Scientist: What is the starting design, and how does it sit? Here are the sequences.

The target, a thioesterase domain-containing protein: MIDKLAAALPTTQAKRDTTALLKGVPFAAFLGVRLELAGDELTAHLPFAPHLIGNPMIPALHGGVIGAFMEITAMAQLALHKNFEQAPKPIDVTVQYLRSGRAEETYARAIVNRVGRTVANVEVTAWQDQIAHPIATLQAHFLLA

The starting antibody Fv: VH: QVQLKQSDAELVKPGASVKISCKASGYDFTDFNMHWVKQKPEQGLDWIGYINPSSGYTKYNEKFKDKVTLTADKSSSTASMHLNSLTSEDSAVYFCKRGNFPPDYWGQGTTLTVSS VL: DILMTQSHKFMSTSVGDRVSITCKASQDLEKYVAWYQQKPGRSPKVLIYSISKRHTGVPDRFTGSGSGTDFTLTISNVQSEDLTDYFCQQYYSIKLTFGVGTKLELK

Computed backbone of the complex, before any changes:
Amino acid sequence: MIDKLAAALPTTQAKRDTTALLKGVPFAAFLGVRLELAGDELTAHLPFAPHLIGNPMIPALHGGVIGAFMEITAMAQLALHKNFEQAPKPIDVTVQYLRSGRAEETYARAIVNRVGRTVANVEVTAWQDQIAHPIATLQAHFLLA
Amino acid sequence: QVQLKQSDAELVKPGASVKISCKASGYDFTDFNMHWVKQKPEQGLDWIGYINPSSGYTKYNEKFKDKVTLTADKSSSTASMHLNSLTSEDSAVYFCKRGNFPPDYWGQGTTLTVSS
Amino acid sequence: DILMTQSHKFMSTSVGDRVSITCKASQDLEKYVAWYQQKPGRSPKVLIYSISKRHTGVPDRFTGSGSGTDFTLTISNVQSEDLTDYFCQQYYSIKLTFGVGTKLELK
């Protein structure tokens, strides 16, 4: 998942026209992910669609969809932080699912905790109402260069 | 080049309904949520809600949920706000606004006057 | 809902002065605060976002500062075109809320 996303994201293309950034990434298009930029800050948006439901009885968003959404958010935020000669490679990804995602729109923001010479650390928070009440979090390390 | 052009000012009687439109150009209409904001003199700005033009998904401020209905027409790139059962408290300038977060783009505003 | 309070509805100043407009939030907003300018009969125009980042085309005399719950828009070397309305806005929540605004007037 994240390796394909990393290869598809332009390493220097974290510009104001972030809505075009993901149109060439079929899985991001399938999910309907949008990116909203405020300077060098990114807020990712996962619009609701019925095909994102994993448990129709509740209903609840698929955990894999939420995970992928946060991975896309991490990569996009990292691309805003640093120009890369090659796409960053994920070393690990850890996801915490804190509560079910409702059949609503979802948002995510990432924090780049460290950008070293060879490794970067990124955290993502996903929420539906307030960021203080997240539905999931992600932490990832990326190999740079 | 992003432009949001709203419909003309309206003068209506109490109890009537009105539709305020916002025609978008200069971008892909379905890529951004369209928000609506009410402004009364000296009372500031109230967020009304938004519509996702791609899916038709809407989210409303609880304050407006029984007053307002938001729609979007992809073929004309036009978002619309329908207000029902008008009273003098609905007299205000209404703005459409593209995007969930700043920097954002605002329509020119539509003045609604509800008068008997 | 997150309350945004601007304690002064009006402030008097002179061309060339330095003025600071304040905004207090009902909770910590991290950096998700914006400032808007609105001229009579016009739509709002964003000046500052992320507390202190100036939007493209906004003159250097507009600066934003603050942290936590307390935020300030400072206008240095006030120009005649700056004598208009300013309001803060939080975007920490998708349910946006705004300050009621502060009008700058000529002394």
């Amino acid at each position: 998942m994240i390796d394909k996303l990393a290869a598809a994201l332009p390493t220097t293309q974290a510009k104001r026209d972030t809505t075009a950034l993901l149109k060439g990434v079929p899985f991001a298009a399938f999910l309907g992910v949008r990116l909203e930029l405020a300077g060098d800050e990114l807020t990712a948006h996962l619009p609701f669609a019925p095909h994102l439901i994993g448990n129709p009885m509740i209903p609840a968003l698929h955990g894999g969809v939420i995970g992928a959404f946060m991975e896309i958010t991490a990569m996009a935020q990292l691309a805003l932080h640093k120009n890369f000669e090659q796409a960053p490679k994920p070393i690990d990804v850890t996801v915490q699912y804190l509560r079910s995602g409702r059949a609503e729109e979802t948002y995510a923001r990432a924090i780049v905790n460290r950008v070293g010479r060879t490794v970067a650390n990124v955290e993502v928070t996903a929420w539906q109402d307030q960021i203080a009440h997240p539905i999931a979090t992600l932490q990832a390390h990326f190999l740079l260069a | 080049q992003v432009q949001l052009k709203q419909s003309d000012a309206e003068l209506v009687k109490p109890g009537a309904s009105v539709k305020i439109s916002c025609k978008a150009s200069g971008y892909d209409f379905t890529d951004f949520n369209m928000h609506w904001v009410k402004q009364k003199p000296e009372q500031g700005l109230d967020w009304i809600g938004y519509i996702n033009p791609s899916s038709g998904y809407t989210k409303y401020n609880e304050k407006f949920k029984d007053k307002v209905t938001l729609t979007a027409d992809k073929s004309s790139s036009t978002a619309s706000m329908h207000l029902n059962s008008l009273t003098s408290e609905d007299s205000a300038v209404y703005f459409c606004k593209r995007g969930n977060f700043p920097p954002d783009y605002w329509g020119q505003g539509t003045t609604l006057t509800v008068s008997s | 809902d997150i309350l945004m309070t601007q304690s002064h509805k009006f402030m008097s100043t002179s061309v060339g002065d330095r003025v600071s407009i304040t905004c207090k939030a009902s909770q910590d907003l991290e950096k998700y605060v914006a400032w808007y300018q609105q001229k009579p009969g016009r739509s709002p125009k964003v000046l500052i976002y992320s507390i202190s980042k100036r939007h493209t085309g906004v003159p250097d005399r507009f600066t934003g500062s603050g942290s936590g719950t307390d935020f300030t828009l400072t206008i240095s070397n006030v120009q005649s075109e700056d004598l208009t309305d300013y309001f803060c806005q939080q975007y920490y929540s998708i349910k946006l809320t705004f300050g009621v605004g502060t009008k700058l007037e000529l002394k």

Colleague: Every structure and binding effect here is a computed estimate that only experiment could confirm. Numbering is sequential along each chain, and residues not marked heavy or light are the target's.

The Fv lies across the target's strands and adjoining loops. Heavy Asn33 and heavy Asn52 hydrogen-bond to Arg34 and Glu105, and heavy Phe101 rests against Thr43 and Tyr107. The light chain meets the stretch from Ala38 to Glu41, along with Arg109 and Ile131.

Scientist: What happens to predicted affinity when heavy F32Y/N33K is introduced?

Colleague: It falls sharply. Heavy Phe32 only grazes Arg34 and Glu36, and tyrosine there finds no lasting contact. Heavy Lys33 pairs with Glu105 and hydrogen-bonds to His45, but loses the asparagine's bond to Arg34. Heavy Phe101 also leaves Tyr107. A long cation may fit poorly beside Arg34, though either replacement could be responsible.

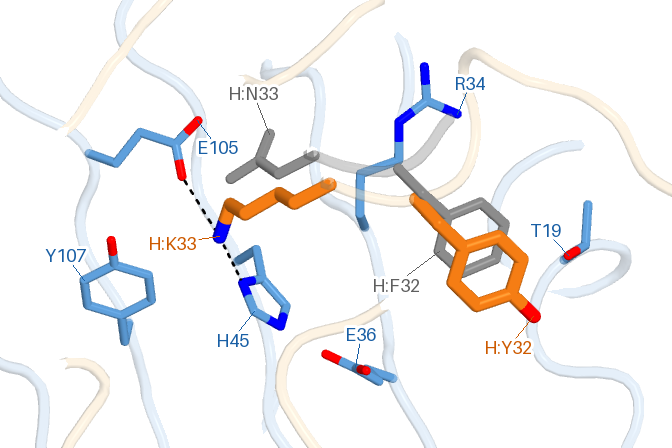
Heavy F32Y/N33K, with old side chains in gray, new ones in orange, and target residues including Arg34, His45 and Glu105 in blue. Dashes in these pictures mark polar contacts in a single prediction; only those that persist from model to model count as bonds in the text.

Scientist: Describe the change in predicted affinity from heavy N33L.

Colleague: It drops steeply, and the model cannot place the antibody reliably. Leucine is close to asparagine in size but cannot hydrogen-bond to Arg34 or Glu105 through its side chain, which suggests this spot needs polarity.

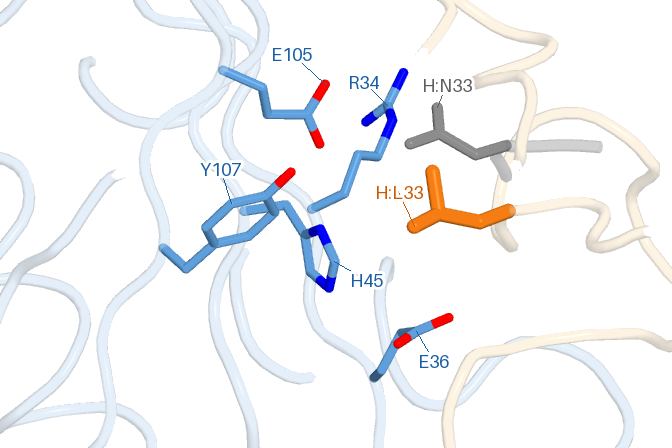
Heavy N33L beside target Arg34, Glu36 and Glu105.

Scientist: How does heavy Y57L with light Y49H compare with the incumbent, our best design so far?

Colleague: It is predicted to underperform badly, again with no dependable pose. In the incumbent, heavy Tyr57 lies against Glu104 and Glu105, while light Tyr49, a framework residue, covers Ala38 and Gly39 and bonds to the Gly39 backbone. Smaller side chains may fail to cover these surfaces, but the two effects cannot be separated.

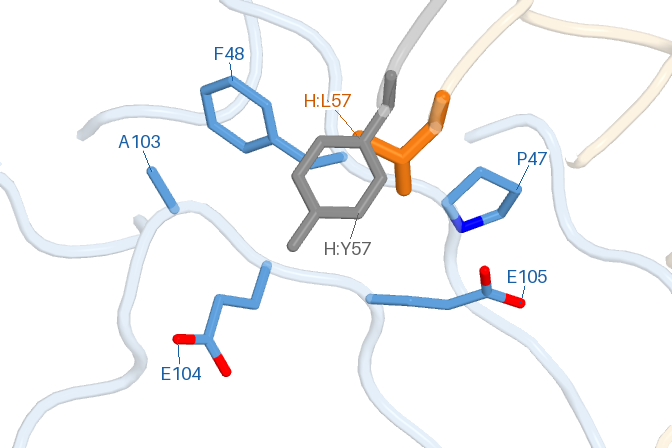
Heavy Y57L near target Ala103, Glu104 and Glu105.

Scientist: Could heavy D31Y weaken the interaction?

Colleague: Unlikely; it is predicted to strengthen it, and this design becomes the incumbent. The CDR-H1 position gives up a salt bridge to Lys23 but keeps its backbone bond to Arg34. The tyrosine lies against Arg34 and hydrogen-bonds to the Leu35 backbone. That apparently outweighs both the exposed charge pair and the bond heavy Asn33 loses to Arg34.

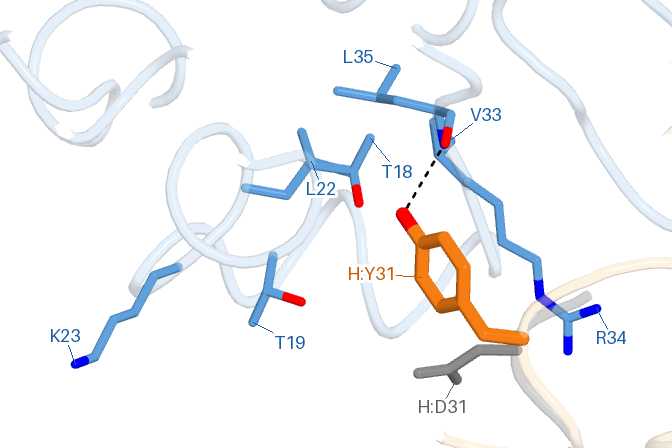
Heavy D31Y among target Lys23, Arg34 and Leu35.

Scientist: Can I order heavy Y31D with light S50K without worrying about losing binding?

Colleague: No, predicted binding drops a long way. Light Lys50 swaps serine's hydrogen bond to Glu41 for salt bridges with Asp40 and Glu41, an attractive match on paper. But heavy Asp31 keeps only the backbone bond to Arg34, heavy Phe101 leaves Tyr107, and light Tyr49 leaves Ala38. Losing the tyrosine probably contributes, so the lysine's own effect is unclear.

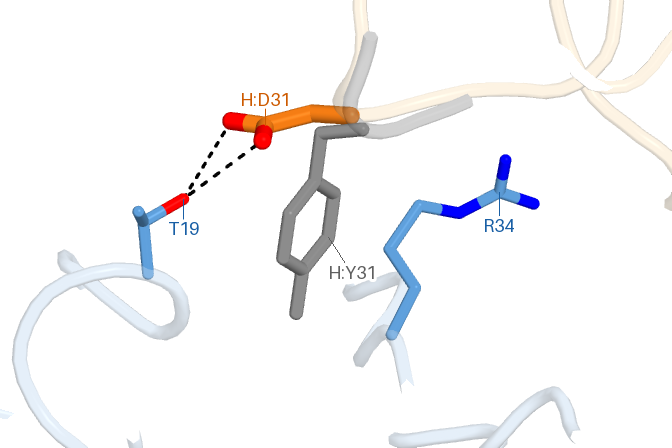
Heavy Y31D near target Thr19 and Arg34, with the old binder laid onto the new pose.

Scientist: Categorise heavy N100Q with light S93A: affinity-enhancing, affinity-reducing or affinity-neutral.

Colleague: Affinity-enhancing, by prediction, so both replacements enter the incumbent. In CDR-H3, heavy Asn100 bonds to Glu36 and touches Tyr107, whereas the longer glutamine lies against Leu37. Light Ser93 merely brushes Asp129 and Gln130, and alanine makes no persistent contact. Hydrogen bonds are lost overall, so the contacts do not readily explain the gain.

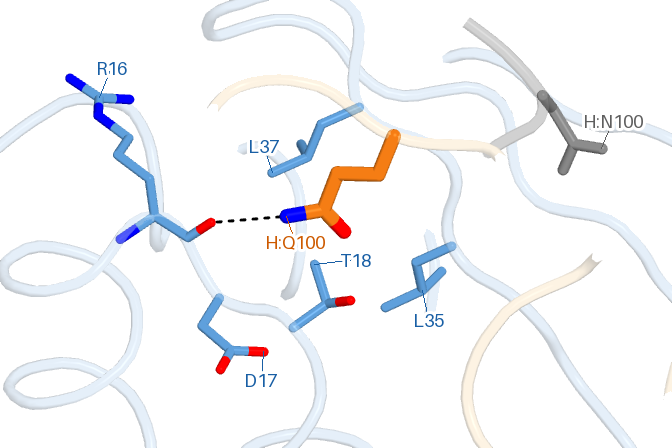
Heavy N100Q near target Leu35 and Leu37, with the old binder laid onto the new pose.

Scientist: What happens to predicted affinity with heavy Y31F/S54K?

Colleague: It falls sharply, and the pose moves. In this incumbent, heavy Tyr31 rests on Thr19, Leu22 and Lys23; phenylalanine settles against Thr18, Thr19, Arg34 and Leu35 instead. Heavy Ser54 hydrogen-bonds to Arg34, while lysine there holds on to nothing. The missing tyrosine hydroxyl or a positive charge near Arg34 could each be the cause.

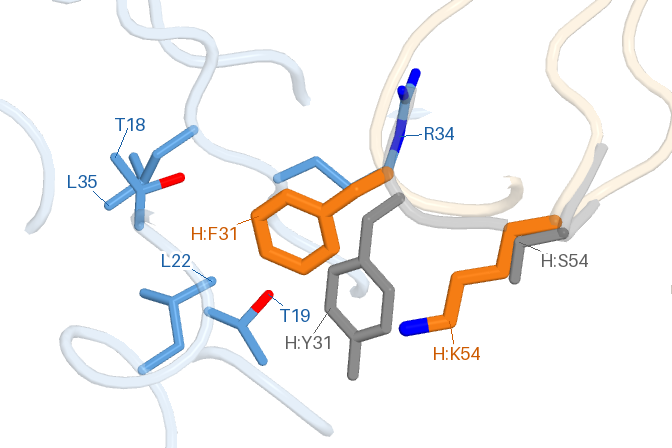
Heavy Y31F/S54K around target Thr19, Arg34 and Leu35, with the old binder laid onto the new pose.

Scientist: Describe the predicted effect of heavy N33R.

Colleague: Predicted affinity drops steeply, and no trustworthy pose emerges. Heavy Asn33 now nestles against Arg34 and Glu36, bonding to the latter. Arginine could in principle pair with a glutamate, but it is much larger and shares the charge of Arg34. Taken with lysine and leucine, this suggests a site for a compact polar side chain.

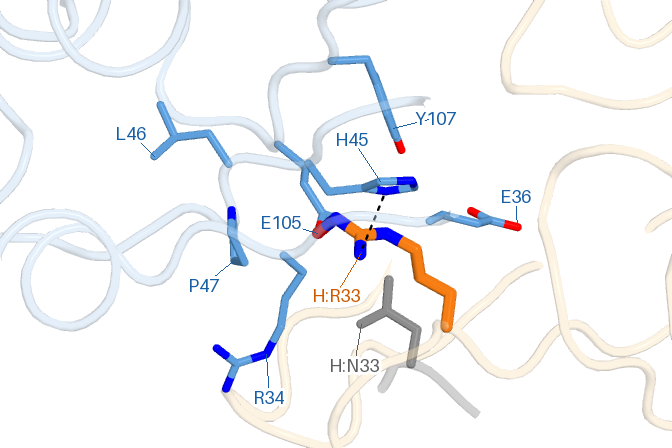
Heavy N33R among target Arg34, Glu36, His45 and Glu105.

Scientist: How does heavy H35N/Y50E compare with the incumbent?

Colleague: It is predicted to underperform. Heavy His35 touches and bonds to Glu36, which the shorter asparagine does not hold. Heavy Tyr50 both packs against and bonds to His45 and Glu105, whereas glutamate offers only a bond to Tyr107. Trading a ring for an acid near Glu105 plausibly hurts, though the replacements are not tested apart.

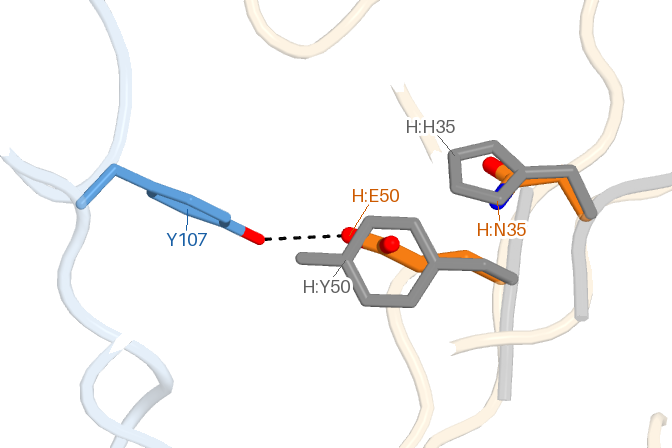
Heavy H35N/Y50E with target Tyr107, the old binder laid onto the new pose.

Scientist: Could heavy F32D with light Y91F weaken the interaction?

Colleague: Yes, the prediction is that it does. Heavy position 32 is barely in contact before or after, and light Phe91 keeps the tyrosine's packing on Ala38 and backbone bond to Arg109. The pose shifts and light Lys31 loses its salt bridge to Glu41, but other contacts form, so the cause is unclear.

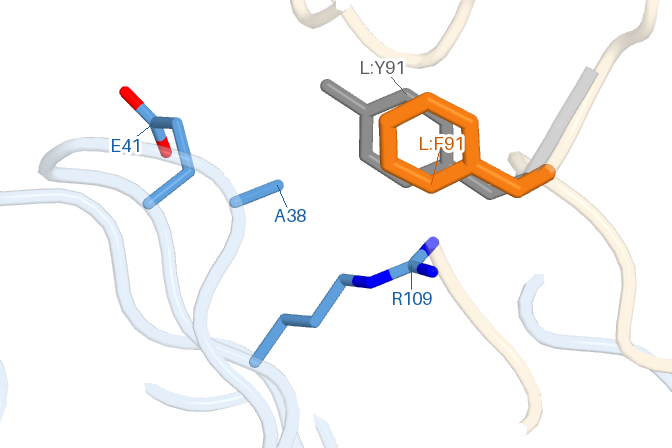
Light Y91F near target Ala38, Glu41 and Arg109.

Scientist: Can I order light Y92V without worrying about losing binding?

Colleague: Going by the prediction, yes: binding should improve, and this design becomes the incumbent. In CDR-L3, the tyrosine touches Ile131 and bonds through its backbone to Arg109. Valine contacts both Gln130 and Ile131 and forms a backbone-to-backbone hydrogen bond with Ile131. The smaller side chain may let the two loops draw together. Heavy Phe101 also gains contacts with Glu36 and Trp127, although heavy Tyr50 loses its bond to Glu105.

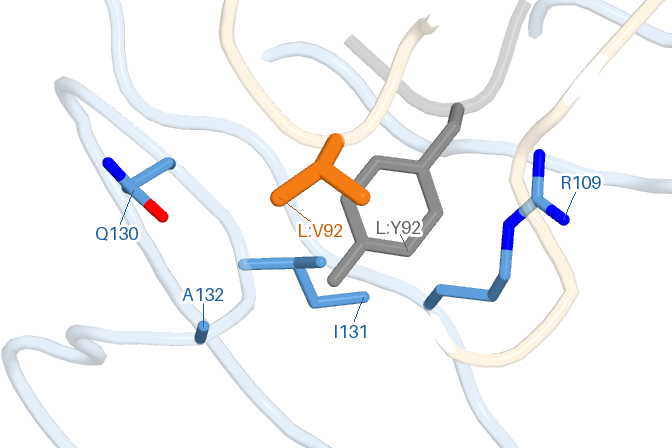
Light Y92V beside target Arg109, Gln130 and Ile131.

Scientist: Is heavy Q100N affinity-enhancing, affinity-reducing or affinity-neutral?

Colleague: Affinity-reducing, in the prediction. Here heavy Gln100 makes just a backbone bond to Glu36, and asparagine adds a side-chain bond and packing. Yet heavy Pro103 leaves Gly39, and light Tyr49 loses its bonds to Asp40. Glutamine may allow better seating on that loop. This single reversal supports its part in the earlier gain.

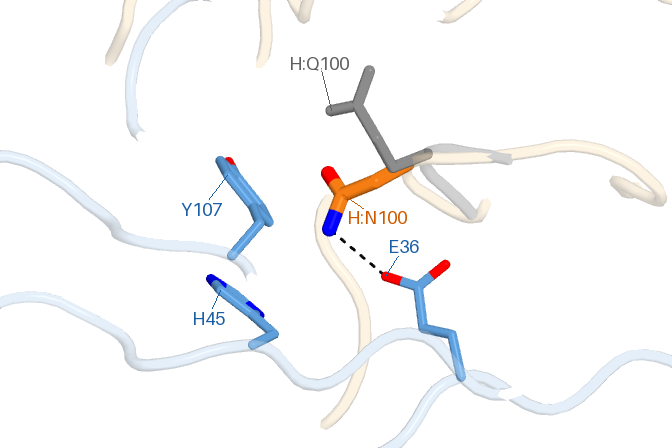
Heavy Q100N near target Glu36, His45 and Tyr107.

Scientist: What happens to predicted affinity with heavy Y31D and light V92I?

Colleague: It falls. Heavy Tyr31 lies against Thr19 and Arg34 and bonds to the Leu35 backbone; aspartate makes only a backbone bond to Arg34. Light Ile92 preserves the backbone pairing and packing with Ile131, while contact with Gln130 passes to light Ala93. The lost tyrosine is the likelier cause, given its earlier benefit, but isoleucine is not tested alone.

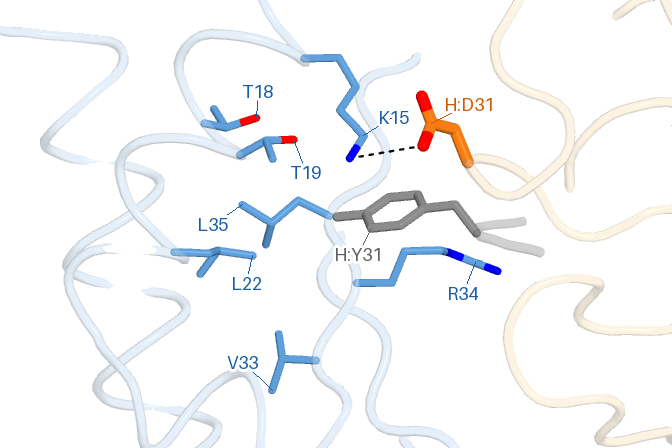
Heavy Y31D near target Thr19, Arg34 and Leu35.

Scientist: Describe the change in predicted affinity from heavy N33D/F101I.

Colleague: It goes down. Heavy Asp33 gains a salt bridge to Arg34 but puts a negative charge close to Glu105, the asparagine's hydrogen-bond partner. Heavy Ile101 still touches Glu36 and Thr43, but loses Tyr107, Trp127 and the backbone bond to Glu36. Charge repulsion and lost aromatic packing may both contribute.

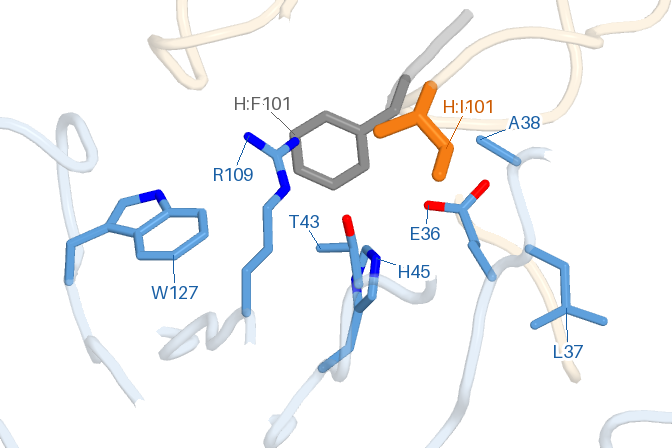
Heavy F101I among target Glu36, Thr43 and Trp127.

Scientist: Which design comes out best overall?

Colleague: The one carrying heavy D31Y/N100Q and light Y92V/S93A. It is predicted to bind far better than the start, with a confidently modelled interface.

Its sequence: VH: QVQLKQSDAELVKPGASVKISCKASGYDFTYFNMHWVKQKPEQGLDWIGYINPSSGYTKYNEKFKDKVTLTADKSSSTASMHLNSLTSEDSAVYFCKRGQFPPDYWGQGTTLTVSS VL: DILMTQSHKFMSTSVGDRVSITCKASQDLEKYVAWYQQKPGRSPKVLIYSISKRHTGVPDRFTGSGSGTDFTLTISNVQSEDLTDYFCQQYVAIKLTFGVGTKLELK

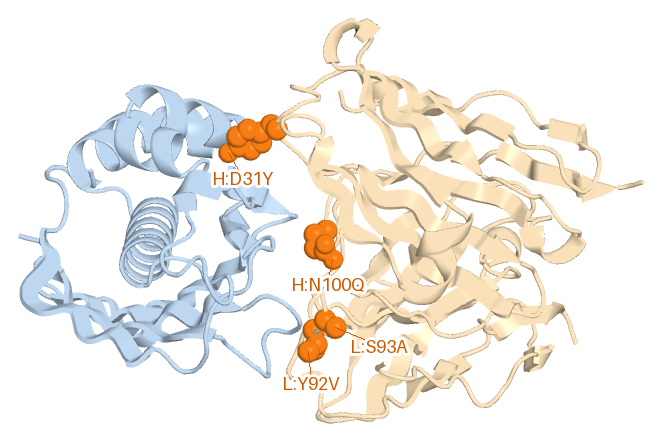
The whole final complex, with the target in pale blue, the binder in pale orange and side chains that differ from the start as orange spheres.

Scientist: What does this target want from a binder?

Colleague: The predictions favor tyrosine at heavy 31, packing on Thr19 and Arg34 and bonding to the Leu35 backbone. Heavy 33 suits small, neutral, polar asparagine between Arg34 and Glu105. Heavy 100 does better with glutamine than asparagine, and light 92 with compact valine against Gln130 and Ile131.

With less certainty, they favor keeping the ring of heavy Phe101 against Tyr107 and Trp127, the tyrosines at heavy 50, heavy 57 and light 49, and the light chain's polar contacts with Asp40 and Glu41.

They argue against charged or purely hydrophobic side chains at heavy 33 and aspartate at heavy 31. They also warn against choosing a replacement just for an extra salt bridge or hydrogen bond, since several designs gain one and still lose predicted affinity.